# Substitutions at the interface between a nanobody and a bacterial EIIB domain

A helix-borne phenylalanine is the most distinctive residue of the site examined here, a patch of helices and loops on a bacterial protein containing a phosphotransferase system EIIB type 2/3 domain. The binder was a 126-residue nanobody.

Target sequence: MFGKKKAKPKQVKREIKEKKKIMLVCGSGMVSSTLVYPMVEEILKEGGYRFEIIKGSFNDVKNNSNIALILTTVSPLPREVVETGIPITVVTALFRGDKEAVKGDIFGKLG

Starting design: EVQLVESGGGLVQPGGSLRLSCAASGRTIRGFIMAWYRQAPGKGRELVAGISSYGVTAYADSVKGRFTISRDNAKNTLYLQMNSLRPEDTAVYYCAAELFGLGDGRGSGPGGDLYWGQGTLVTVSS

Predicted complex (target, then binder):
């Protein structure tokens, strides 16, 4: 019987992976973001990412550091948000369940 | 402006079923994202299920596989079919509407955040 303590240090090191901070901005209500949230989780899991999804408004962008990607159902995009340089993917296709329409753009922007 | 009136609540035994209805008036619900919320005694109001204007649905984990949200735009009505009811499903159930596609992503959009009904009581008890 091995299984001494060596595996635990490696597991701890591997469990502290870089998380991608994803901001989800949908319309004016929490219902719309709650509708798309499960499909966003599925897409990110399919891409193999560790992630944290933050629901909010565009006004919350400046209150969060290290946002890797903004997902939004709002158009047109505010100039001040575009000027941050944070990648933005419009995901209105998710209201019709079309994950494939947005998946490639999300993966391309997250790397 | 839309007005929402819920119905179909009542007393039911554990394992039973109920179908809630939400009749809308004033505007068609066709352009709205619709939802059911519930509030149990001593708790906050929580989202139960939502449905987009295209029919895409989402459910709270606690009700998945037991509850089904649906809409009939022609009848201007939202439904919640609740099966396999449990005592913890006891709550006042509220119909809610969010205008699809509105807002600038900074907060409240035109016409406010949500329209609410007055609620219907569901009691699950033996």
């Amino acid at each position: 019987m091995f299984g001494k303590k060596k595996a635990k240090p490696k597991q701890v090191k591997r469990e502290i992976k870089e998380k991608k901070k994803i901001m989800l901005v949908c319309g004016s209500g929490m219902v719309s973001s709650t509708l798309v949230y499960p499909m966003v989780e599925e897409i990110l899991k399919e891409g193999g990412y560790r992630f944290e999804i933050i629901k909010g408004s565009f006004n919350d962008v400046k209150n969060n550091s290290n946002i890797a990607l903004i997902l939004t159902t709002v158009s047109p995009l505010p100039r001040e948000v575009v000027e941050t340089g944070i990648p933005i993917t419009v995901v209105t296709a998710l209201f019709r369940g079309d994950k494939e329409a947005v998946k490639g753009d999300i993966f391309g922007k997250l790397g | 402006e839309v007005q929402l009136v819920e119905s179909g609540g009542g007393l039911v035994q554990p394992g039973g079923s109920l179908r809630l209805s939400c009749a809308a008036s004033g505007r068609t619900i066709r352009g709205f994202i619709m939802a059911w919320y519930r509030q149990a005694p001593g708790k906050g109001r929580e989202l139960v299920a939502g449905i987009s204007s295209y029919g895409v649905t989402a459910y709270a984990d606690s009700v998945k596989g037991r509850f089904t949200i649906s809409r009939d735009n022609a009848k201007n009505t939202l439904y919640l079919q609740m099966n396999s009811l449990r005592p913890e499903d006891t709550a006042v159930y509220y119909c809610a509407a969010e205008l699809f596609g509105l807002g600038d992503g900074r907060g409240s959009g035109p016409g406010g955040d949500l329209y609410w009904g007055q609620g219907t009581l569901v009691t699950v008890s033996s």

All structures and outcomes were computed, and none was confirmed by experiment. Numbering is sequential along each chain and follows no antibody scheme. Each design was built on, and compared with, the best so far, termed the reference.

## 1. G50->L + G107->S + L114->D

The original residues made only glancing contacts with the target: G50 with L35, G107 with S28 and S57, and L114 with V31. The variant was predicted to be a worse binder than the reference. It could not be placed reliably on the target, so no contact explained the loss.

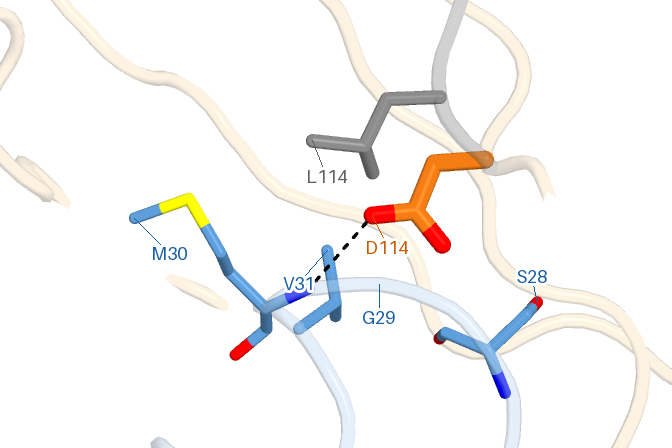
L114->D beside target S28 to V31, with the old side chain gray, the new one orange and target residues blue. Here and below, any dashes link polar atoms that lie close in one sampled model; the discussion ignores those that don't recur across predictions.

## 2. G50->R + Y54->F + T57->V

In CDR2, Y54 rested on target F95 and R96, while G50 and T57 grazed target L35. Carrying these substitutions, the binder formed a far weaker predicted interaction, of uncertain geometry. Arginine may have been too large and polar to sit beside that leucine.

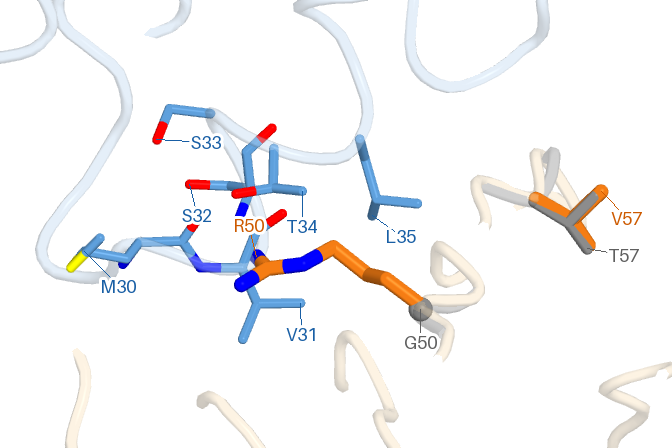
G50->R + T57->V laid onto the reference pose, near target M30 to L35.

## 3. S52->W + G105->V + G107->Q + S108->N

Binder S52 and G105 hydrogen-bonded to the target backbone at F95 and F58, respectively, and G107 and S108 brushed target S28. With the substitutions in place, predicted affinity fell sharply. No dependable pose emerged, but tryptophan, being bulky and without a hydroxyl, was unlikely to reproduce the serine's bond.

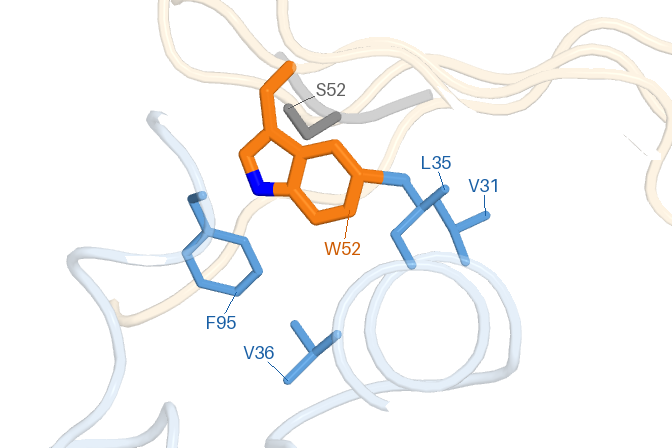
S52->W near target V31, L35, V36 and F95.

## 4. I33->Y + E98->R + L114->D

Binder I33 lay against target V31, L35 and F95, E98 hydrogen-bonded to target S32, and L114 skimmed target V31. The modelled complex bound much less tightly than the reference. Its arrangement was unresolved, although replacing a hydrogen-bond acceptor with a donor at position 98 plausibly contributed.

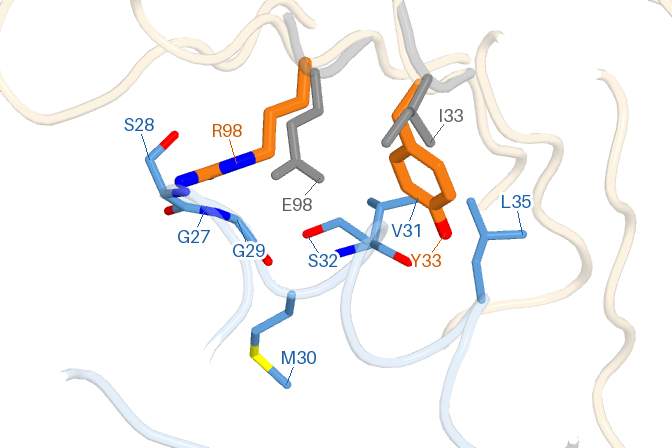
E98->R + I33->Y laid onto the reference pose, near target G27 to S32 and L35.

## 5. V56->Y + A58->L + G103->L + R106->K

Binder V56 contacted target F95 and R96, A58 met target L35, and G103 grazed target V74. Binder R106 engaged target N59 and formed a salt bridge with target E80. The variant's predicted grip was far looser than before. No reliable pose was obtained, so crowding by the larger CDR2 side chains remained a conjecture.

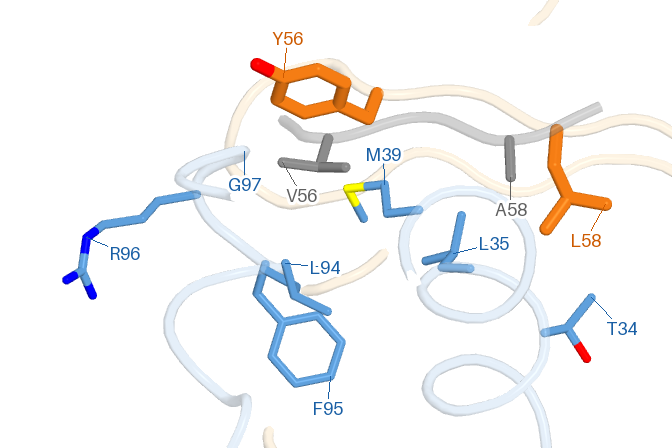
V56->Y + A58->L near target T34, L35, M39 and L94 to G97.

## 6. V56->Q + G109->D + G112->A

Binder V56 leaned on target F95 and R96, G112 brushed target S28, and G109 had no lasting partner. The variant was predicted to be a poorer binder than the reference. Its placement was too uncertain to explain why, and the starting design remained the reference.

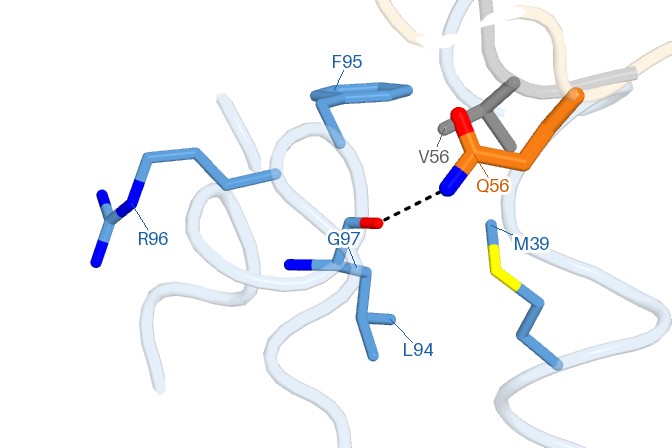
V56->Q beside target M39 and L94 to G97.

## 7. S52->T + G107->P + L114->E

Binder S52 bonded to the backbone of target F95, whereas G107 only grazed target S28 and S57, and L114 target V31. Carrying these substitutions, the binder formed a far stronger predicted interaction and became the reference.

In a shifted pose, E114 packed against target G29 and M30 and hydrogen-bonded to the backbone of M30 and V31. These target residues begin a helix, where exposed amide groups generally welcome a carboxylate. The shorter aspartate of designs 1 and 4 may not have reached them, though its companion substitutions clouded the comparison.

Binder T52 kept the bond to target F95 and added packing, while P107 lightly met target T73 and S75. Framework Y37 gained hydrogen bonds to target M30 and T34, and binder I33, A35 and V56 each lost some packing. The glutamate offered the clearest rationale, but no substitution was tested alone.

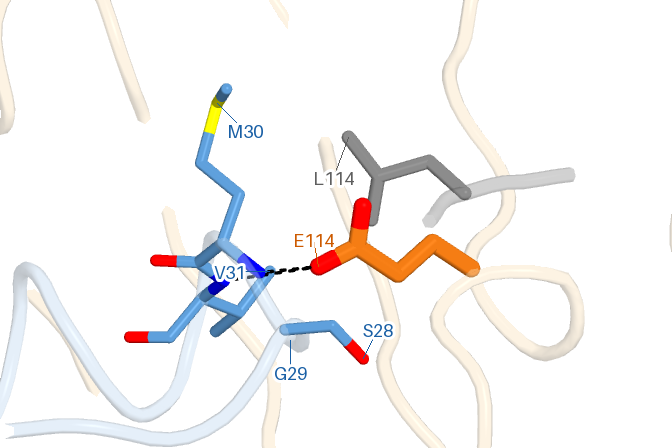
L114->E beside target S28, G29, M30 and V31.

## 8. G50->I + T52->I + A58->L + E114->L

Binder T52 and E114 bonded to the target backbone, G50 grazed target L35, and A58 contacted target L35, P38 and M39. On substitution, predicted affinity fell steeply. All the new side chains packed against the target, but the pose moved and the hydrogen bonds of binder positions 37, 52 and 114 disappeared. Hydrophobic contact apparently could not replace them.

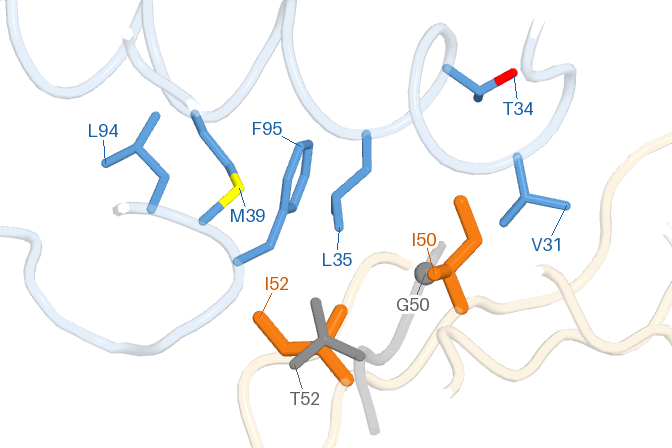
T52->I + G50->I near target V31, T34, L35 and F95.

## 9. I51->L + E98->L + L102->I + E114->R

Binder E98 and E114 together held target G29 to S32, while I51 skimmed target L35 and L102 had no steady contact. The modelled complex bound far less tightly than the reference. In the altered pose, L98 and R114 met target S28 instead, and binder Y37 lost its hydrogen bonds. The start of the helix had probably been deprived of the acceptors it needed.

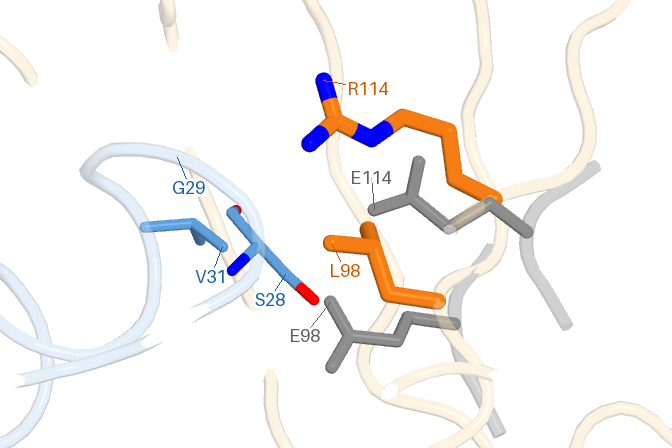
E98->L + E114->R near target S28, G29 and V31, with the reference laid onto the new pose.

## 10. T52->S + A58->V + E114->L

Binder T52 engaged target F95, A58 rested on target L35, P38 and M39, and E114 bonded to target M30 and V31. The variant's predicted grip was much looser than before. S52 preserved the F95 contacts and V58 met target T34 and L35, but L114 merely brushed target S28. The pose shifted and binder Y37 lost its hydrogen bonds, making the missing glutamate the likeliest cause.

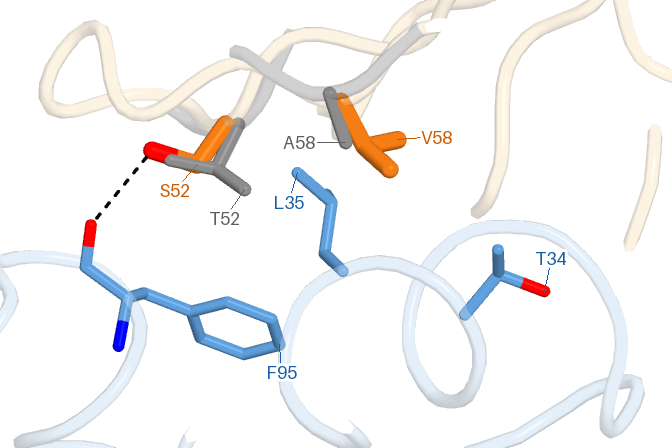
A58->V + T52->S near target T34, L35 and F95, with the reference laid onto the new pose.

## 11. V56->T + L102->D + S108->G + E114->R

Of these binder residues, only E114 was firmly engaged, at target G29 to V31; V56 loosely bordered target M39 and L94 to G97. The variant was predicted to be a far worse binder. It had no trustworthy pose, but a positive charge would be expected to suit the helix's exposed amides poorly.

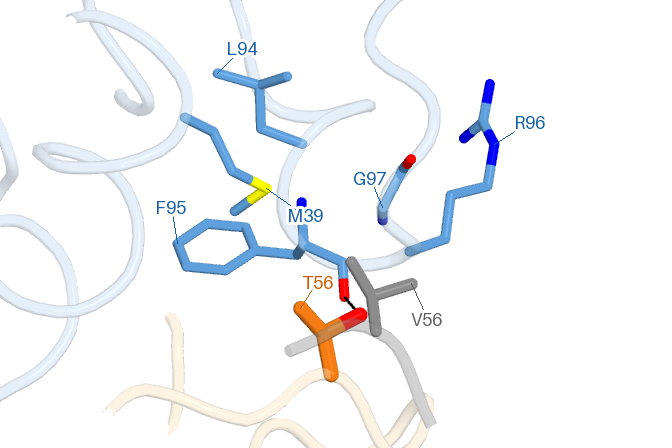
V56->T beside target M39 and L94 to G97.

## 12. R30->S + M34->A + A58->V + P110->G

Binder A58 sat against target L35, P38 and M39. Binder M34 and P110 grazed target V31 and S28, respectively, and R30 had no stable partner. Carrying these substitutions, the binder formed a stronger predicted interaction, and all four passed into the reference.

V58 met the same hydrophobic residues, perhaps filling the space better. A close approach of like charges, binder D61 and target E41, also vanished, as did packing of binder L47 on target P38. The other new residues made little or no contact. Valine's contribution was not isolated, however, and it had not rescued design 10, which lacked E114.

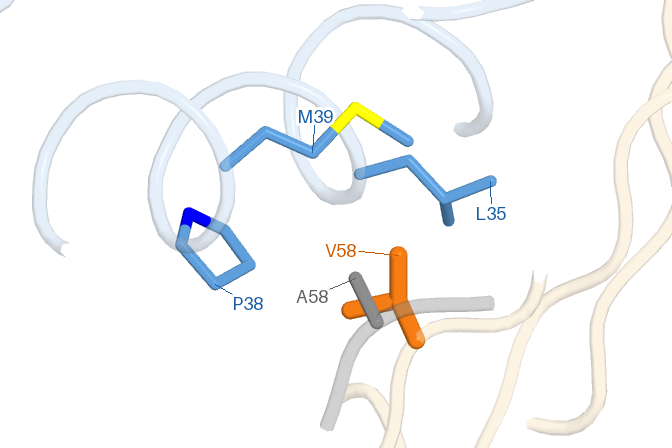
A58->V against target L35, P38 and M39.

## 13. V58->L + G105->N + S108->D + G109->A

Binder V58 covered target L35, P38 and M39, while S108 and G109 skirted the region of target T73 and G105 had no steady contact. With these substitutions, predicted affinity fell. L58 kept the same partners and the new CDR3 residues touched only lightly, so the contacts did not explain the decline.

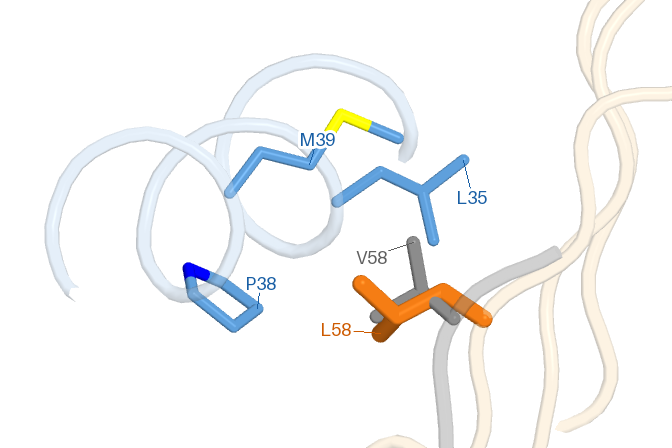
V58->L against target L35, P38 and M39.

## 14. A34->I + F100->I + S108->I + G110->N

Binder F100 spanned target S32, T73, T92 and F95, whereas the other three made marginal contacts. The modelled complex bound less tightly than the reference. I100 reached only F95, suggesting that a branched aliphatic side chain could not cover the surface bridged by the aromatic ring.

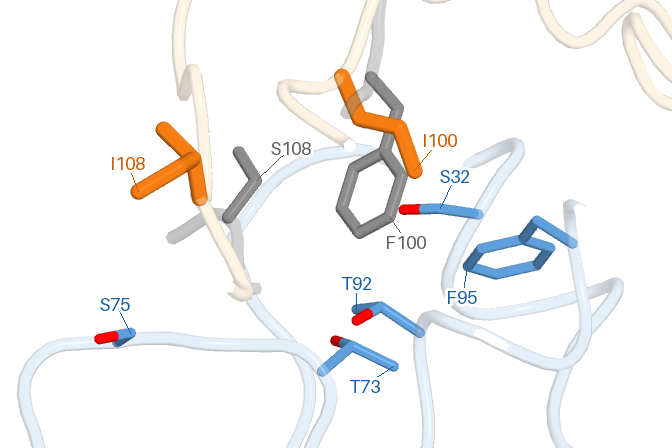
F100->I + S108->I near target S32, T73, S75, T92 and F95.

## 15. V56->I + E98->F + P107->N + G110->A

Binder E98 hydrogen-bonded to target V31 and S32, while V56, P107 and G110 touched the site's edges lightly. The variant's predicted grip was far looser than before. In a shifted pose, F98 lay on V31 and S32 but could not hydrogen-bond to them. That loss probably outweighed new packing of I56 on target R96 and G97 and a backbone bond from A110 to target S28.

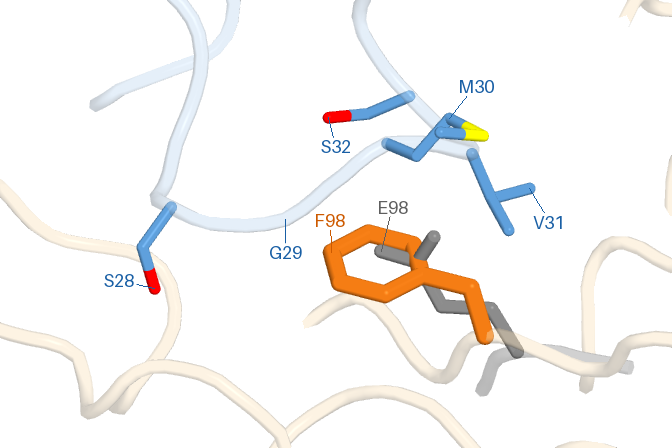
E98->F beside target S28 to S32.

## 16. I33->F + G50->D + R106->E

Binder I33 contacted target V31 and F95, G50 grazed target L35, and R106 no longer had a steady partner. The variant was predicted to be a much worse binder. F33 exchanged V31 for target S32, and D50 hydrogen-bonded to target T34 and L35. Framework Y37 and L47 lost their packing on target V31 and L35, respectively, so the added bulk may have displaced them.

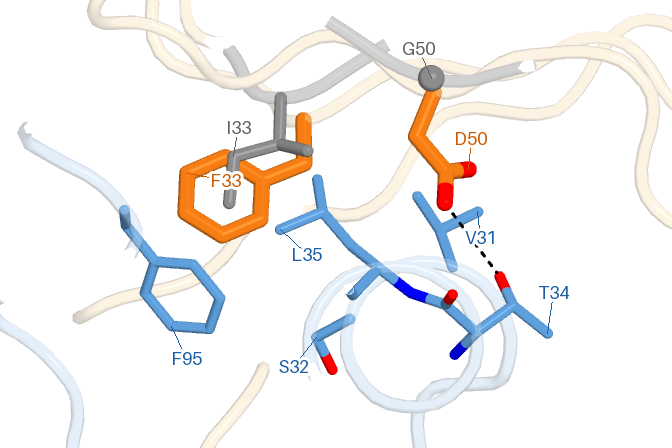
I33->F + G50->D near target V31, S32, T34, L35 and F95.

## 17. A34->T + G50->I + S108->D

All three binder residues touched the target lightly: A34 at V31, G50 at L35, and S108 at T73 to S75 and T92. On substitution, predicted affinity dropped sharply. I50 packed against target T34 and L35, and the D108 backbone bonded to target S57. The pose moved, however, and binder Y37, L47 and V58 lost hydrophobic contacts, again suggesting little room at position 50.

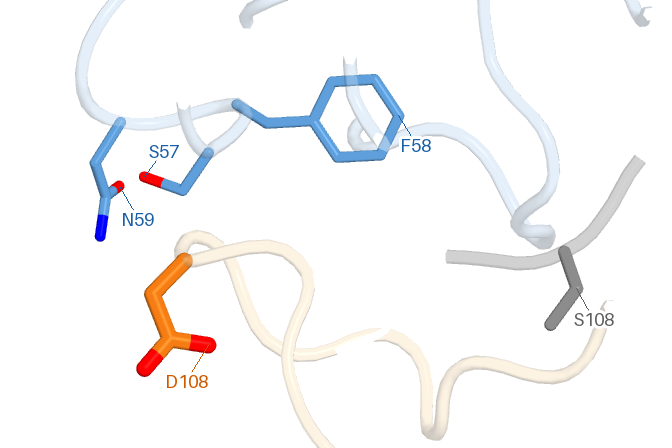
S108->D near target S57, F58 and N59, with the reference laid onto the new pose.

## 18. I33->M + T52->I + E114->L

Binder I33 lay on target V31 and F95, while T52 and E114 bonded to the target backbone. The modelled complex bound far less tightly than the reference. M33 and I52 still contacted F95, and L114 target M30, but the hydrogen bonds from positions 52 and 114 were gone. A new bond from binder E98 to the M30 backbone apparently did not compensate.

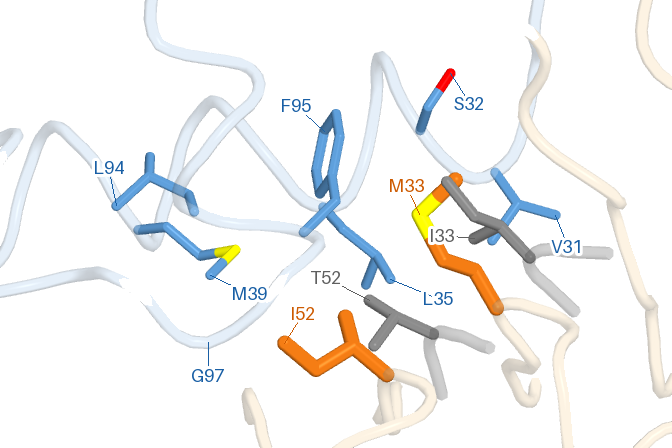
I33->M + T52->I near target V31, S32, L35 and F95.

## 19. G50->F + T52->W + S108->T

Binder G50 bordered target L35, T52 held target F95, and S108 skimmed target T73 to S75 and T92. The variant's predicted grip was much looser than before. No credible pose was found, plausibly because two large aromatic side chains kept CDR2 from approaching the target.

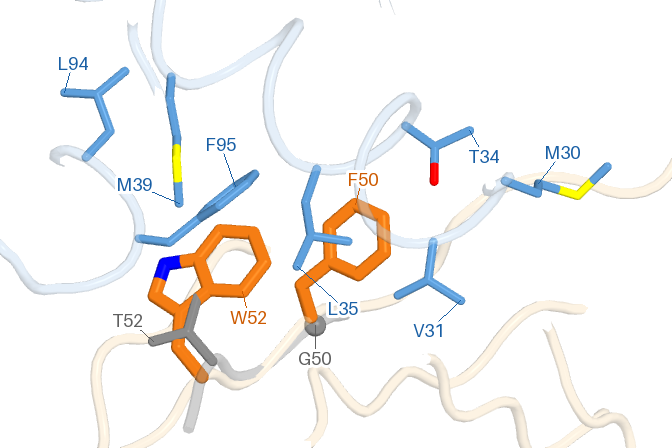
T52->W + G50->F laid onto the reference pose, near target V31, T34, L35, M39 and F95.

## What the predictions favored

Design 12 was the best overall and was predicted to bind far better than the starting nanobody. It carried R30->S + M34->A + S52->T + A58->V + G107->P + P110->G + L114->E.

Final sequence: EVQLVESGGGLVQPGGSLRLSCAASGRTISGFIAAWYRQAPGKGRELVAGITSYGVTVYADSVKGRFTISRDNAKNTLYLQMNSLRPEDTAVYYCAAELFGLGDGRPSGGGGDEYWGQGTLVTVSS

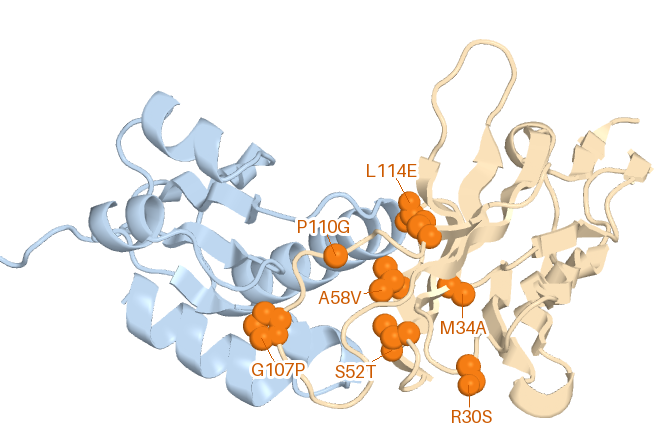
The final complex, with the target pale blue, the binder pale orange and side chains that differ from the start as orange spheres.

In this confidently modelled interface, binder E98 and E114 bonded to the target backbone from M30 to S32. Framework Y37 added hydrogen bonds to target M30 and T34, supported by packing from binder L47 and W116. Binder I33, T52 and F100 surrounded target F95, with Y54 on target R96, and V58 covered target L35, P38 and M39.

Because substitutions always came in groups, the preferences of single positions remain inferences. The predictions favored glutamate at binder positions 98 and 114, a small hydroxyl-bearing residue such as threonine at 52, an aromatic ring at 100, compact hydrophobic side chains at 33 and 58, and glycine at 50. They disfavored every side chain tried at 50, bulk at 52, and hydrophobic or positive replacements for either glutamate, even where these made new contacts.